User: The target is cysteine dioxygenase from Flavobacteriales.

Target sequence: MTPITTIEQLVECFEEAAPSEQVHILKRAQIPLSEFEAYASWESANYTRNCIARRDQFEFILLCWEKGVKTGIHDHAGQNCWVCQLQGTLSEVRFEDINGSLKPCYEGSLEPGSMSYMDDSMGYHLLENASEERAMTLHVYVNPIDSCQVYNEETASFETSEMEYHTQPIQNAKAS

Starting minibinder: RTTTIFMPEKLKPGMTREDVLAGALAALRQHLENIGEDPSLDRITLASYELNDERIYRFRFLVR

Predicted structure:
Amino acid sequence: MTPITTIEQLVECFEEAAPSEQVHILKRAQIPLSEFEAYASWESANYTRNCIARRDQFEFILLCWEKGVKTGIHDHAGQNCWVCQLQGTLSEVRFEDINGSLKPCYEGSLEPGSMSYMDDSMGYHLLENASEERAMTLHVYVNPIDSCQVYNEETASFETSEMEYHTQPIQNAKAS
Amino acid sequence: RTTTIFMPEKLKPGMTREDVLAGALAALRQHLENIGEDPSLDRITLASYELNDERIYRFRFLVR
């Protein structure tokens, strides 16, 4: 099997893979952190979404997390999602909607080299960098996500949130 | 690494704790498959469990 040691190789292999092989492509990749650092950006008290690749059938996004930052509880707009931990740690909690109340159904952690998977049949989730160090994750969506449902705790309801990149390749910016 | 699965005690009438644990284990094994990992039982240890006041089990698994 051809080694996957660059982001370009990963994107090419993922694009050519049958759906059932996609997770194995991600697992096989051994890409130096320095390849991902070239896409990184940081925002105080927040996380950033840095587009690595966007195609009609998938997108690869690097998320960079300052300490103590978390997402809202959200879905994935009907798309399959893998989260690959690259640096630092995140915690994950998944939720199910039971009679209008969100209840935890899964808790786990992501350490460098591990991954998690979500699709909407599995409910919602929240990711958090509860550590004192920065974290980085690779998010792979099988079809790009331009909006998703995010829970608003003040109104106890889901709202549509538009998904925008903090950074992206110049060719993507010209297209939008 | 540690993974916790939450399962209601009585999804259906007559369920035993062993039935509920089997369901939680199945959910964990599906998670492992979804991330391309070996779902073999020999990688999984039940570290602890508790039943809360809402009658929901919290099963903590250690995955090697």
């Amino acid at each position: 099997m051809t080694p996957i040691t660059t982001i370009e190789q990963l994107v090419e292999c993922f694009e050519e893979a049958a759906p059932s092989e996609q997770v194995h492509i991600l697992k096989r990749a051994q890409i130096p952190l320095s390849e991902f650092e070239a896409y990184a950006s940081w925002e105080s008290a927040n996380y950033t979404r840095n587009c690595i690749a966007r195609r009609d059938q998938f997108e690869f996004i690097l998320l960079c997390w300052e300490k103590g930052v978390k997402t809202g509880i959200h879905d994935h707009a009907g798309q399959n999602c893998w989260v690959c931990q690259l640096q630092g740690t995140l915690s994950e909690v998944r939720f199910e909607d039971i009679n209008g109340s969100l209840k935890p159904c899964y808790e786990g952690s992501l350490e460098p080299g591990s991954m998690s998977y979500m699709d909407d049949s599995m409910g919602y989730h929240l990711l958090e960098n509860a550590s004192e160090e920065r974290a980085m994750t690779l998010h792979v969506y099988v079809n790009p996500i331009d909006s998703c449902q995010v829970y608003n705790e003040e109104t106890a309801s889901f709202e549509t949130s538009e998904m925008e990149y903090h950074t992206q390749p110049i060719q993507n910016a010209k297209a939008s | 690494r540690t993974t916790t699965i939450f399962m209601p005690e009585k999804l259906k009438p007559g369920m035993t704790r062993e039935d509920v644990l089997a369901g939680a284990l199945a959910a964990l094994r599906q998670h492992l498959e979804n991330i391309g990992e070996d779902p073999s039982l020999d990688r999984i240890t039940l570290a602890s469990y508790e039943l809360n006041d809402e009658r929901i089990y919290r099963f903590r698994f250690l995955v090697r």

Reply: Every structure and outcome discussed here is computed, and none is measured in an experiment.

User: The binder's Asn34 rests against target Tyr117 and hydrogen-bonds through its backbone to target Trp82. What does p.Asn34His do?

Reply: The prediction is essentially unchanged, so the starting design remains the parent. Histidine keeps both contacts from this helix position, which suggests that either side chain can cover the tyrosine.

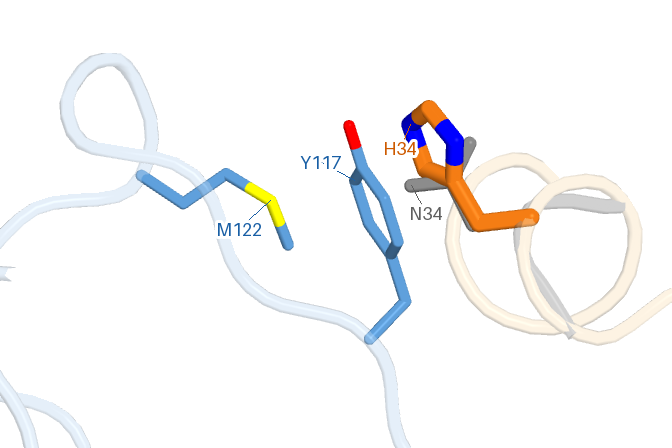
The p.Asn34His site with target Tyr117 and Met122, showing the old side chain in gray, the new one in orange and target residues in blue. These views use one predicted model apiece and draw its polar contacts as dashes; the text goes by what most predictions agree on, which may be fewer bonds.

User: On the same helix, His31 hydrogen-bonds to target Arg94 and Tyr106 and leans on that tyrosine. How does p.His31Glu fare?

Reply: It comes out ahead in the prediction and becomes the parent. Glu31 stays against target Tyr106 and forms a salt bridge with Arg94. A negative carboxylate probably suits the positive arginine better than a mostly neutral histidine does.

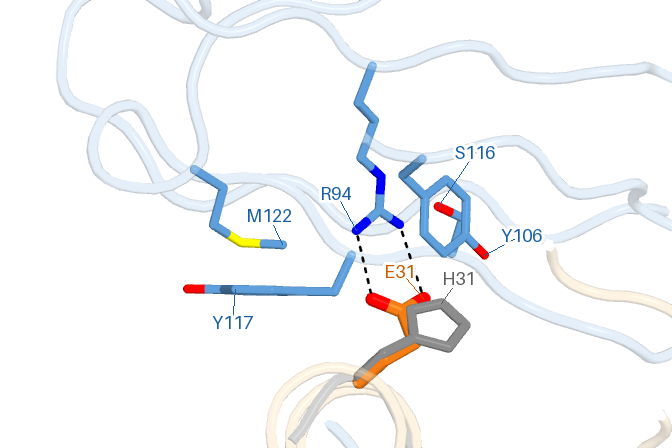
The p.His31Glu site with target Arg94, Tyr106, Ser116, Tyr117 and Met122.

User: What about p.Pro8Trp together with p.Asn34His?

Reply: Pro8, in the binder's first strand, has no lasting target contact, while Asn34 meets target Trp82 and Tyr117. The pair is computed to be strongly unfavorable and is dropped. The variant cannot be placed reliably on the target, so there are no contacts to explain the loss.

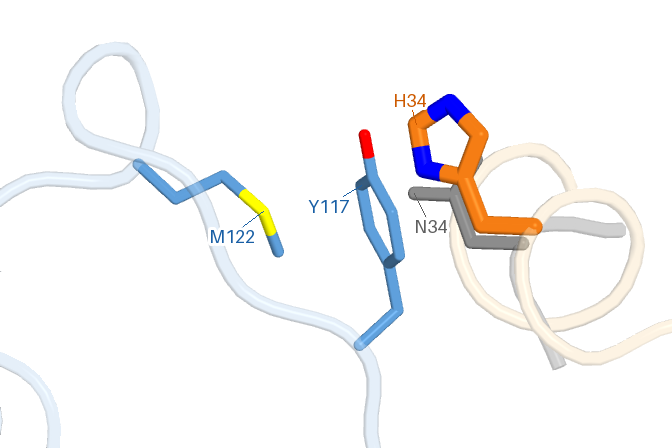
The p.Asn34His site beside target Tyr117 and Met122.

User: Met7, in that strand, also lacks a consistent partner on the target. Does p.Met7Ile matter?

Reply: It comes out about level, and the parent keeps methionine. Ile7 finds no regular partner either, which is probably why the swap makes little difference.

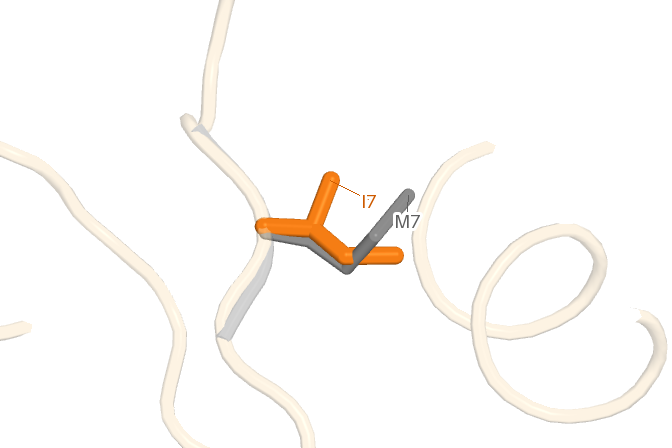
The p.Met7Ile site, with no target residue near enough to draw.

User: And if p.Pro8Trp is paired with p.Ser48Asp?

Reply: Neither Pro8 nor Ser48, in the binder's second strand, makes sustained contact with the target. This variant comes out far ahead in the prediction, and both mutations pass into the parent.

Trp8 lies across target Pro104, Cys105, Tyr106 and Glu107, pairing its backbone with Cys105 as binder Phe6 does in the starting design. Phe6 leaves target Pro104 and takes over binder Thr4's backbone bond to target Glu107, so the strand appears to slide by two residues. Binder Met7 now meets target Tyr106, binder Thr3 leaves it, and binder Glu37 gains a salt bridge with target Lys27.

The broad indole ring plausibly anchors this new alignment. Asp48 stays clear of the target, but neither mutation is tested alone, so the credit belongs to the pair.

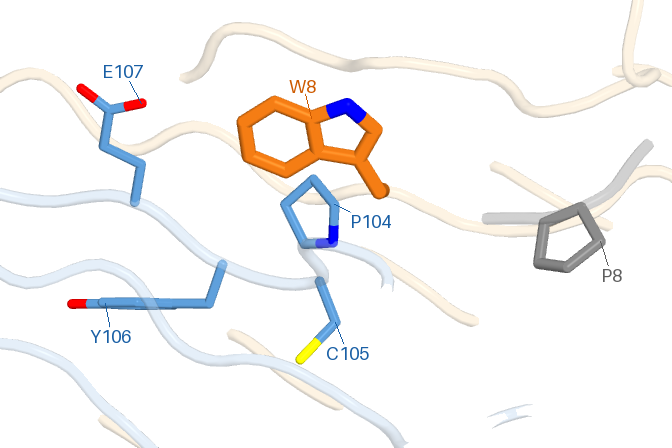
The p.Pro8Trp site with target Pro104, Cys105, Tyr106 and Glu107, the old binder overlaid on the new pose.

User: With Trp8 spanning target Pro104 to Glu107, what comes of p.Trp8Tyr?

Reply: The computed effect is roughly neutral, and Trp8 stays. Tyr8 keeps the backbone pairing and most of the packing, losing target Tyr106 but hydrogen-bonding to target Glu107, which also gains a salt bridge from binder Arg58. These polar contacts may offset the smaller ring.

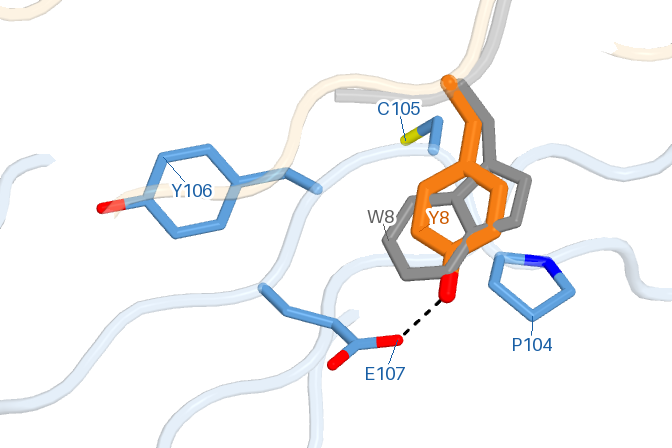
The p.Trp8Tyr site with target Pro104, Cys105, Tyr106 and Glu107.

User: How does p.Arg1Ala with p.Asn34Glu compare?

Reply: The binder's Arg1 only grazes target Glu111 and Pro112, and its Asn34 contacts target Trp82 and Tyr117. The variant falls far behind in the prediction and is set aside. No dependable bound arrangement emerges, leaving it unclear which mutation is responsible.

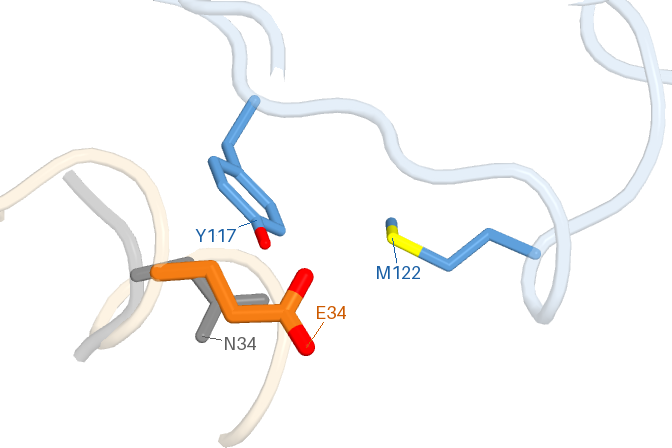
The p.Asn34Glu site with target Tyr117 and Met122, the variant overlaid on the parent's pose.

User: Ile35, on the binder's helix, sits against target Met115 and Ser116. What does p.Ile35Leu do?

Reply: It is computed to be highly unfavorable, so isoleucine stays. Leu35 keeps those contacts and adds target Tyr117, but binder Asn34 loses its backbone hydrogen bond to target Trp82. Moving the side chain's branch point may change how the helix seats.

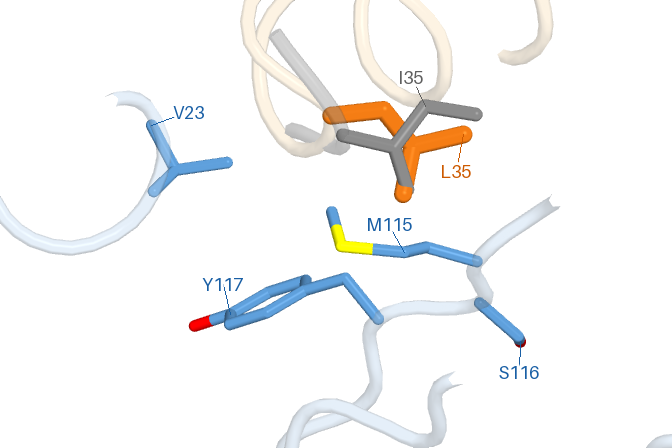
The p.Ile35Leu site with target Val23, Met115, Ser116 and Tyr117.

User: What happens with p.Trp8Glu and p.Glu31Asp together?

Reply: In the parent, Trp8 covers target Pro104 through Glu107, and Glu31 bridges to target Arg94 while touching Tyr106. The prediction puts this variant far behind, and neither mutation is kept. Its placement is uncertain. Trading a broad ring for an acid near target Glu107 could cost packing and add repulsion, though the two effects of the pair are not separated.

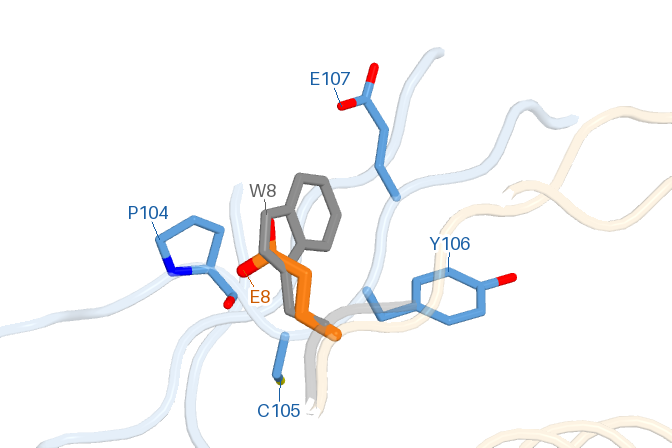
The p.Trp8Glu site with target Pro104, Cys105, Tyr106 and Glu107, the variant superimposed on the parent's pose.

User: Back at Ile35, which contacts target Met115 and Ser116, what about p.Ile35Trp?

Reply: It comes out far behind in the prediction and is discarded. Trp35 reaches target Tyr106 and Tyr117 as well as the old partners, so the contacts alone don't explain the loss. Taken with leucine, it suggests that isoleucine's shape matters more than extra nonpolar surface.

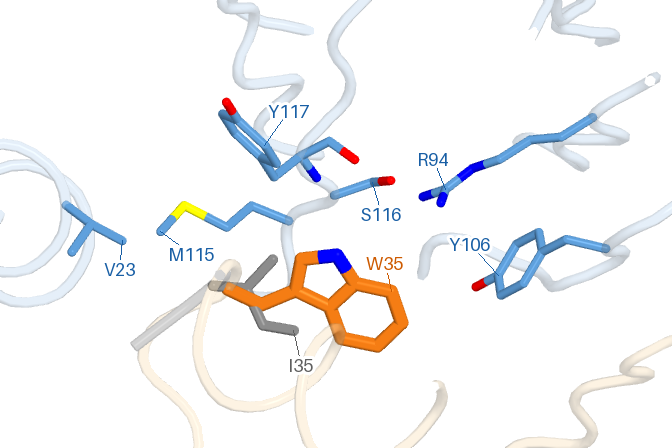
The p.Ile35Trp site with target Val23, Arg94, Tyr106, Met115, Ser116 and Tyr117.

User: Glu31 pairs with target Arg94 and rests on target Tyr106. How does p.Glu31Arg fare?

Reply: The computed result is strongly unfavorable, and the parent stands. Arg31 still touches target Tyr106 and hydrogen-bonds to it, while binder Ile35 picks up target Tyr117. However, a positive charge now sits close to target Arg94, and replacing attraction with repulsion likely outweighs those gains.

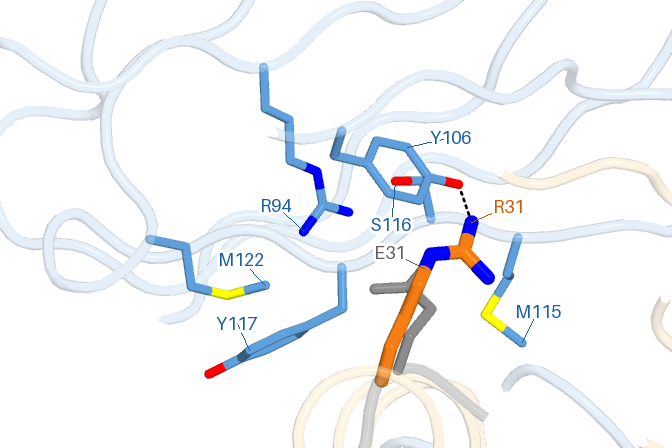
The p.Glu31Arg site with target Arg94, Tyr106, Met115, Ser116, Tyr117 and Met122.

User: And p.Ile5Met combined with p.Glu31Arg?

Reply: Binder Ile5 and Glu31 both touch target Tyr106, and Glu31 holds the bridge to target Arg94. This variant also lands far behind in the prediction and is dropped. It has no trustworthy docked structure. The charge reversal could account for that, so little can be said about Met5.

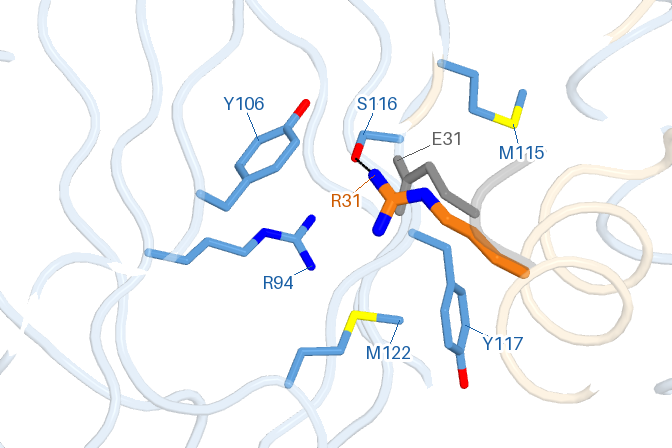
The p.Glu31Arg site among target Arg94, Tyr106, Met115, Ser116, Tyr117 and Met122.

User: What does p.Glu31Lys do to that same contact with target Arg94 and Tyr106?

Reply: Lysine is computed to be very unfavorable, so Glu31 remains. The binder finds no well-defined position, consistent with a positive side chain being unwelcome beside target Arg94.

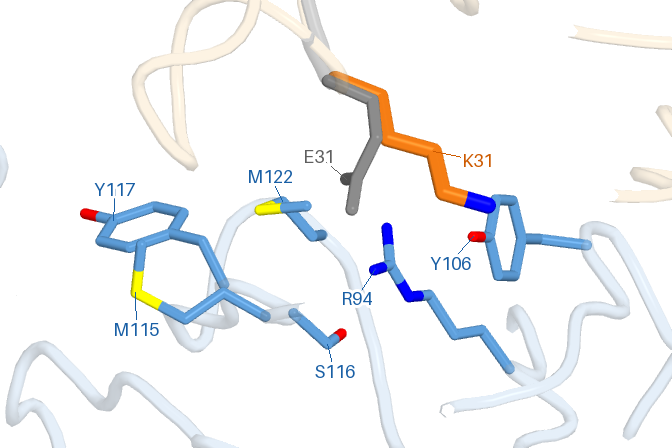
The p.Glu31Lys site with target Arg94, Tyr106, Met115, Ser116, Tyr117 and Met122, the variant overlaid on the parent's pose.

User: The binder's Ile5 and Met7 both lie against target Tyr106. What about p.Ile5Val with p.Met7Leu?

Reply: The prediction hardly moves, and the parent is retained. Val5 and Leu7 both keep the contact, suggesting that the tyrosine ring accepts different aliphatic neighbors of modest size.

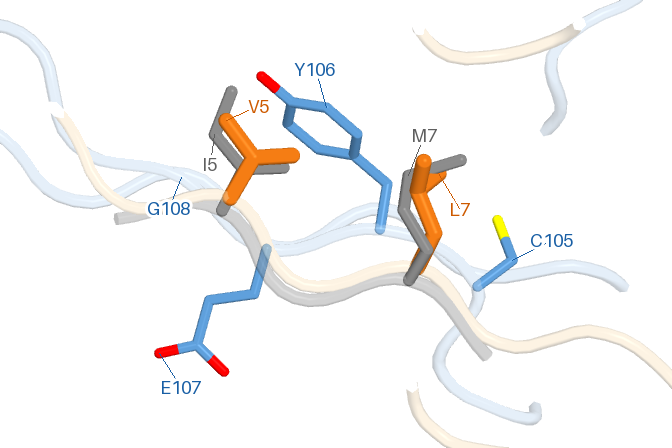
The p.Ile5Val and p.Met7Leu sites with target Cys105, Tyr106, Glu107 and Gly108.

User: Asn34 still has its backbone bond to target Trp82 and its contact with target Tyr117. How does p.Asn34Gly compare?

Reply: It comes out far behind in the prediction and is not kept. Gly34 preserves the backbone bond but loses target Tyr117, although binder Ile35 now touches that residue and binder Glu31 hydrogen-bonds to its backbone. The missing side chain probably costs packing, and glycine's flexibility may also loosen the helix.

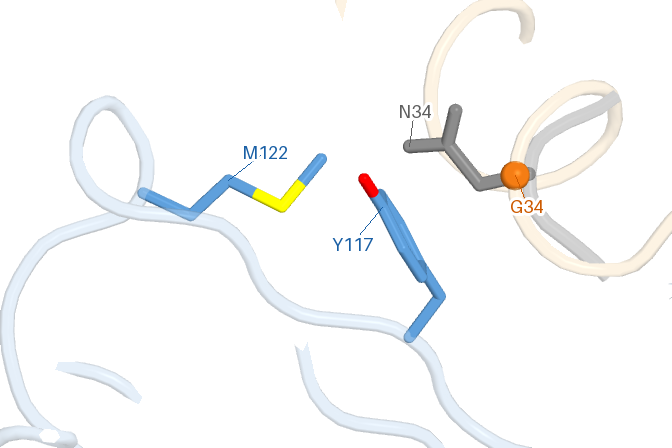
The p.Asn34Gly site with target Tyr117 and Met122.

User: What is the effect of p.Phe6Lys plus p.Trp8Val?

Reply: Binder Phe6 lies against target Glu107 and pairs with its backbone, while Trp8 pairs with target Cys105 and covers its neighbors. The combination is computed to be heavily unfavorable, leaving the parent unchanged. No reliable complex is predicted. Removing both rings may strip away the packing that supports the strand pairing, but neither mutation can be singled out.

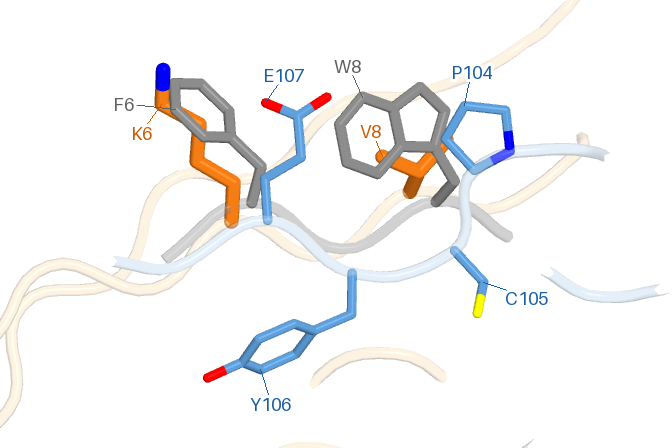
The p.Trp8Val and p.Phe6Lys sites with target Pro104, Cys105, Tyr106 and Glu107.

User: Binder Ile5 touches target Tyr106, and Glu37, in a binder loop, bridges to target Lys27. What about p.Ile5Tyr with p.Glu37Asp?

Reply: The pair finishes far behind in the prediction and is set aside. Both contacts survive, and binder Ile35 adds target Tyr117, so the contacts offer no clear explanation. Either the bulkier ring or the shorter acid might strain the fit.

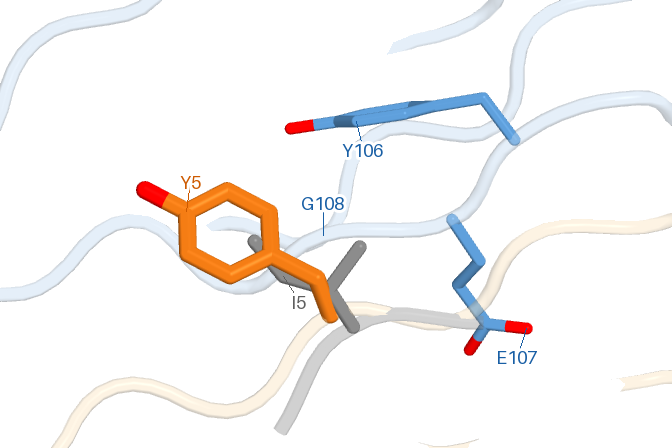
The p.Ile5Tyr site with target Tyr106, Glu107 and Gly108.

User: How does p.Glu31Asp with p.Asn34His fare?

Reply: The parent's Glu31 contacts target Arg94 and Tyr106, and its Asn34 contacts target Trp82 and Tyr117. This variant is computed to be favorable and becomes the parent. Asp31 keeps the salt bridge but leaves target Tyr106, while His34 retains both of asparagine's contacts. The shorter acid and the ring may seat the helix better together. Histidine alone is neutral in the starting design, but that different background cannot settle which mutation helps here.

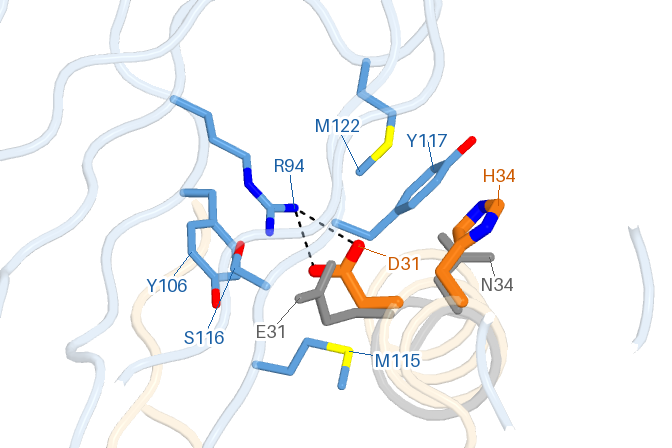
The p.Glu31Asp and p.Asn34His sites with target Arg94, Tyr106, Met115, Ser116, Tyr117 and Met122.

User: Trp8 covers target Pro104 to Glu107, and Asp31 pairs with target Arg94. What do p.Trp8Phe and p.Asp31Tyr do together?

Reply: They come out far behind in the prediction, and the parent stays. Where the variant would sit is unresolved. Tyrosine cannot supply the charge for the salt bridge, a likely cost, though the smaller ring at position 8 may contribute.

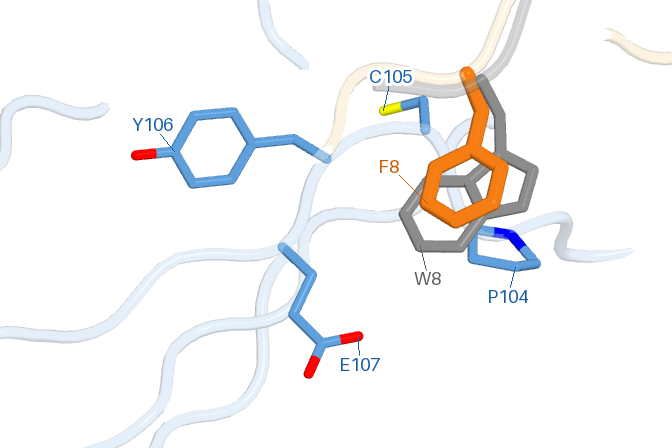
The p.Trp8Phe site with target Pro104, Cys105, Tyr106 and Glu107, the variant overlaid on the parent's pose.

User: Which design is best overall, and what does this target want from a binder?

Reply: The best carries p.Pro8Trp, p.His31Asp, p.Asn34His and p.Ser48Asp. It comes out far ahead of the starting design, with a confidently predicted interface.

Final sequence: RTTTIFMWEKLKPGMTREDVLAGALAALRQDLEHIGEDPSLDRITLADYELNDERIYRFRFLVR

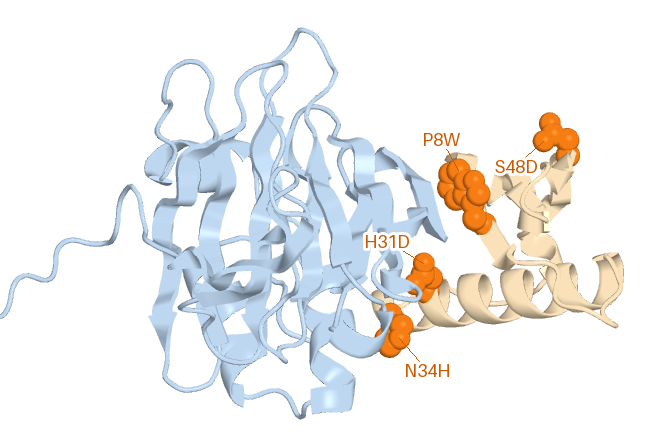
The whole final complex, with the target in pale blue, the binder in pale orange and side chains that differ from the start as orange spheres.

The predictions favor a binder strand that pairs its backbone with target Cys105 and Glu107. On that strand they favor tryptophan or tyrosine at position 8, alongside Phe6, with moderate aliphatic side chains at 5 and 7 against target Tyr106.

On the binder's helix, they favor an acid at 31 facing target Arg94, histidine or asparagine at 34 against target Tyr117, and isoleucine at 35 against target Met115 and Ser116. Binder Glu37 adds a salt bridge to target Lys27, while the role of binder Asp48 remains unexplained.

They disfavor a positive charge at binder position 31, glycine at 34, and leucine or tryptophan at 35. Removing the strand's aromatic rings also looks costly, though that evidence comes only from paired mutations. Matching charge and shape appears to count for more than simply touching more of the target.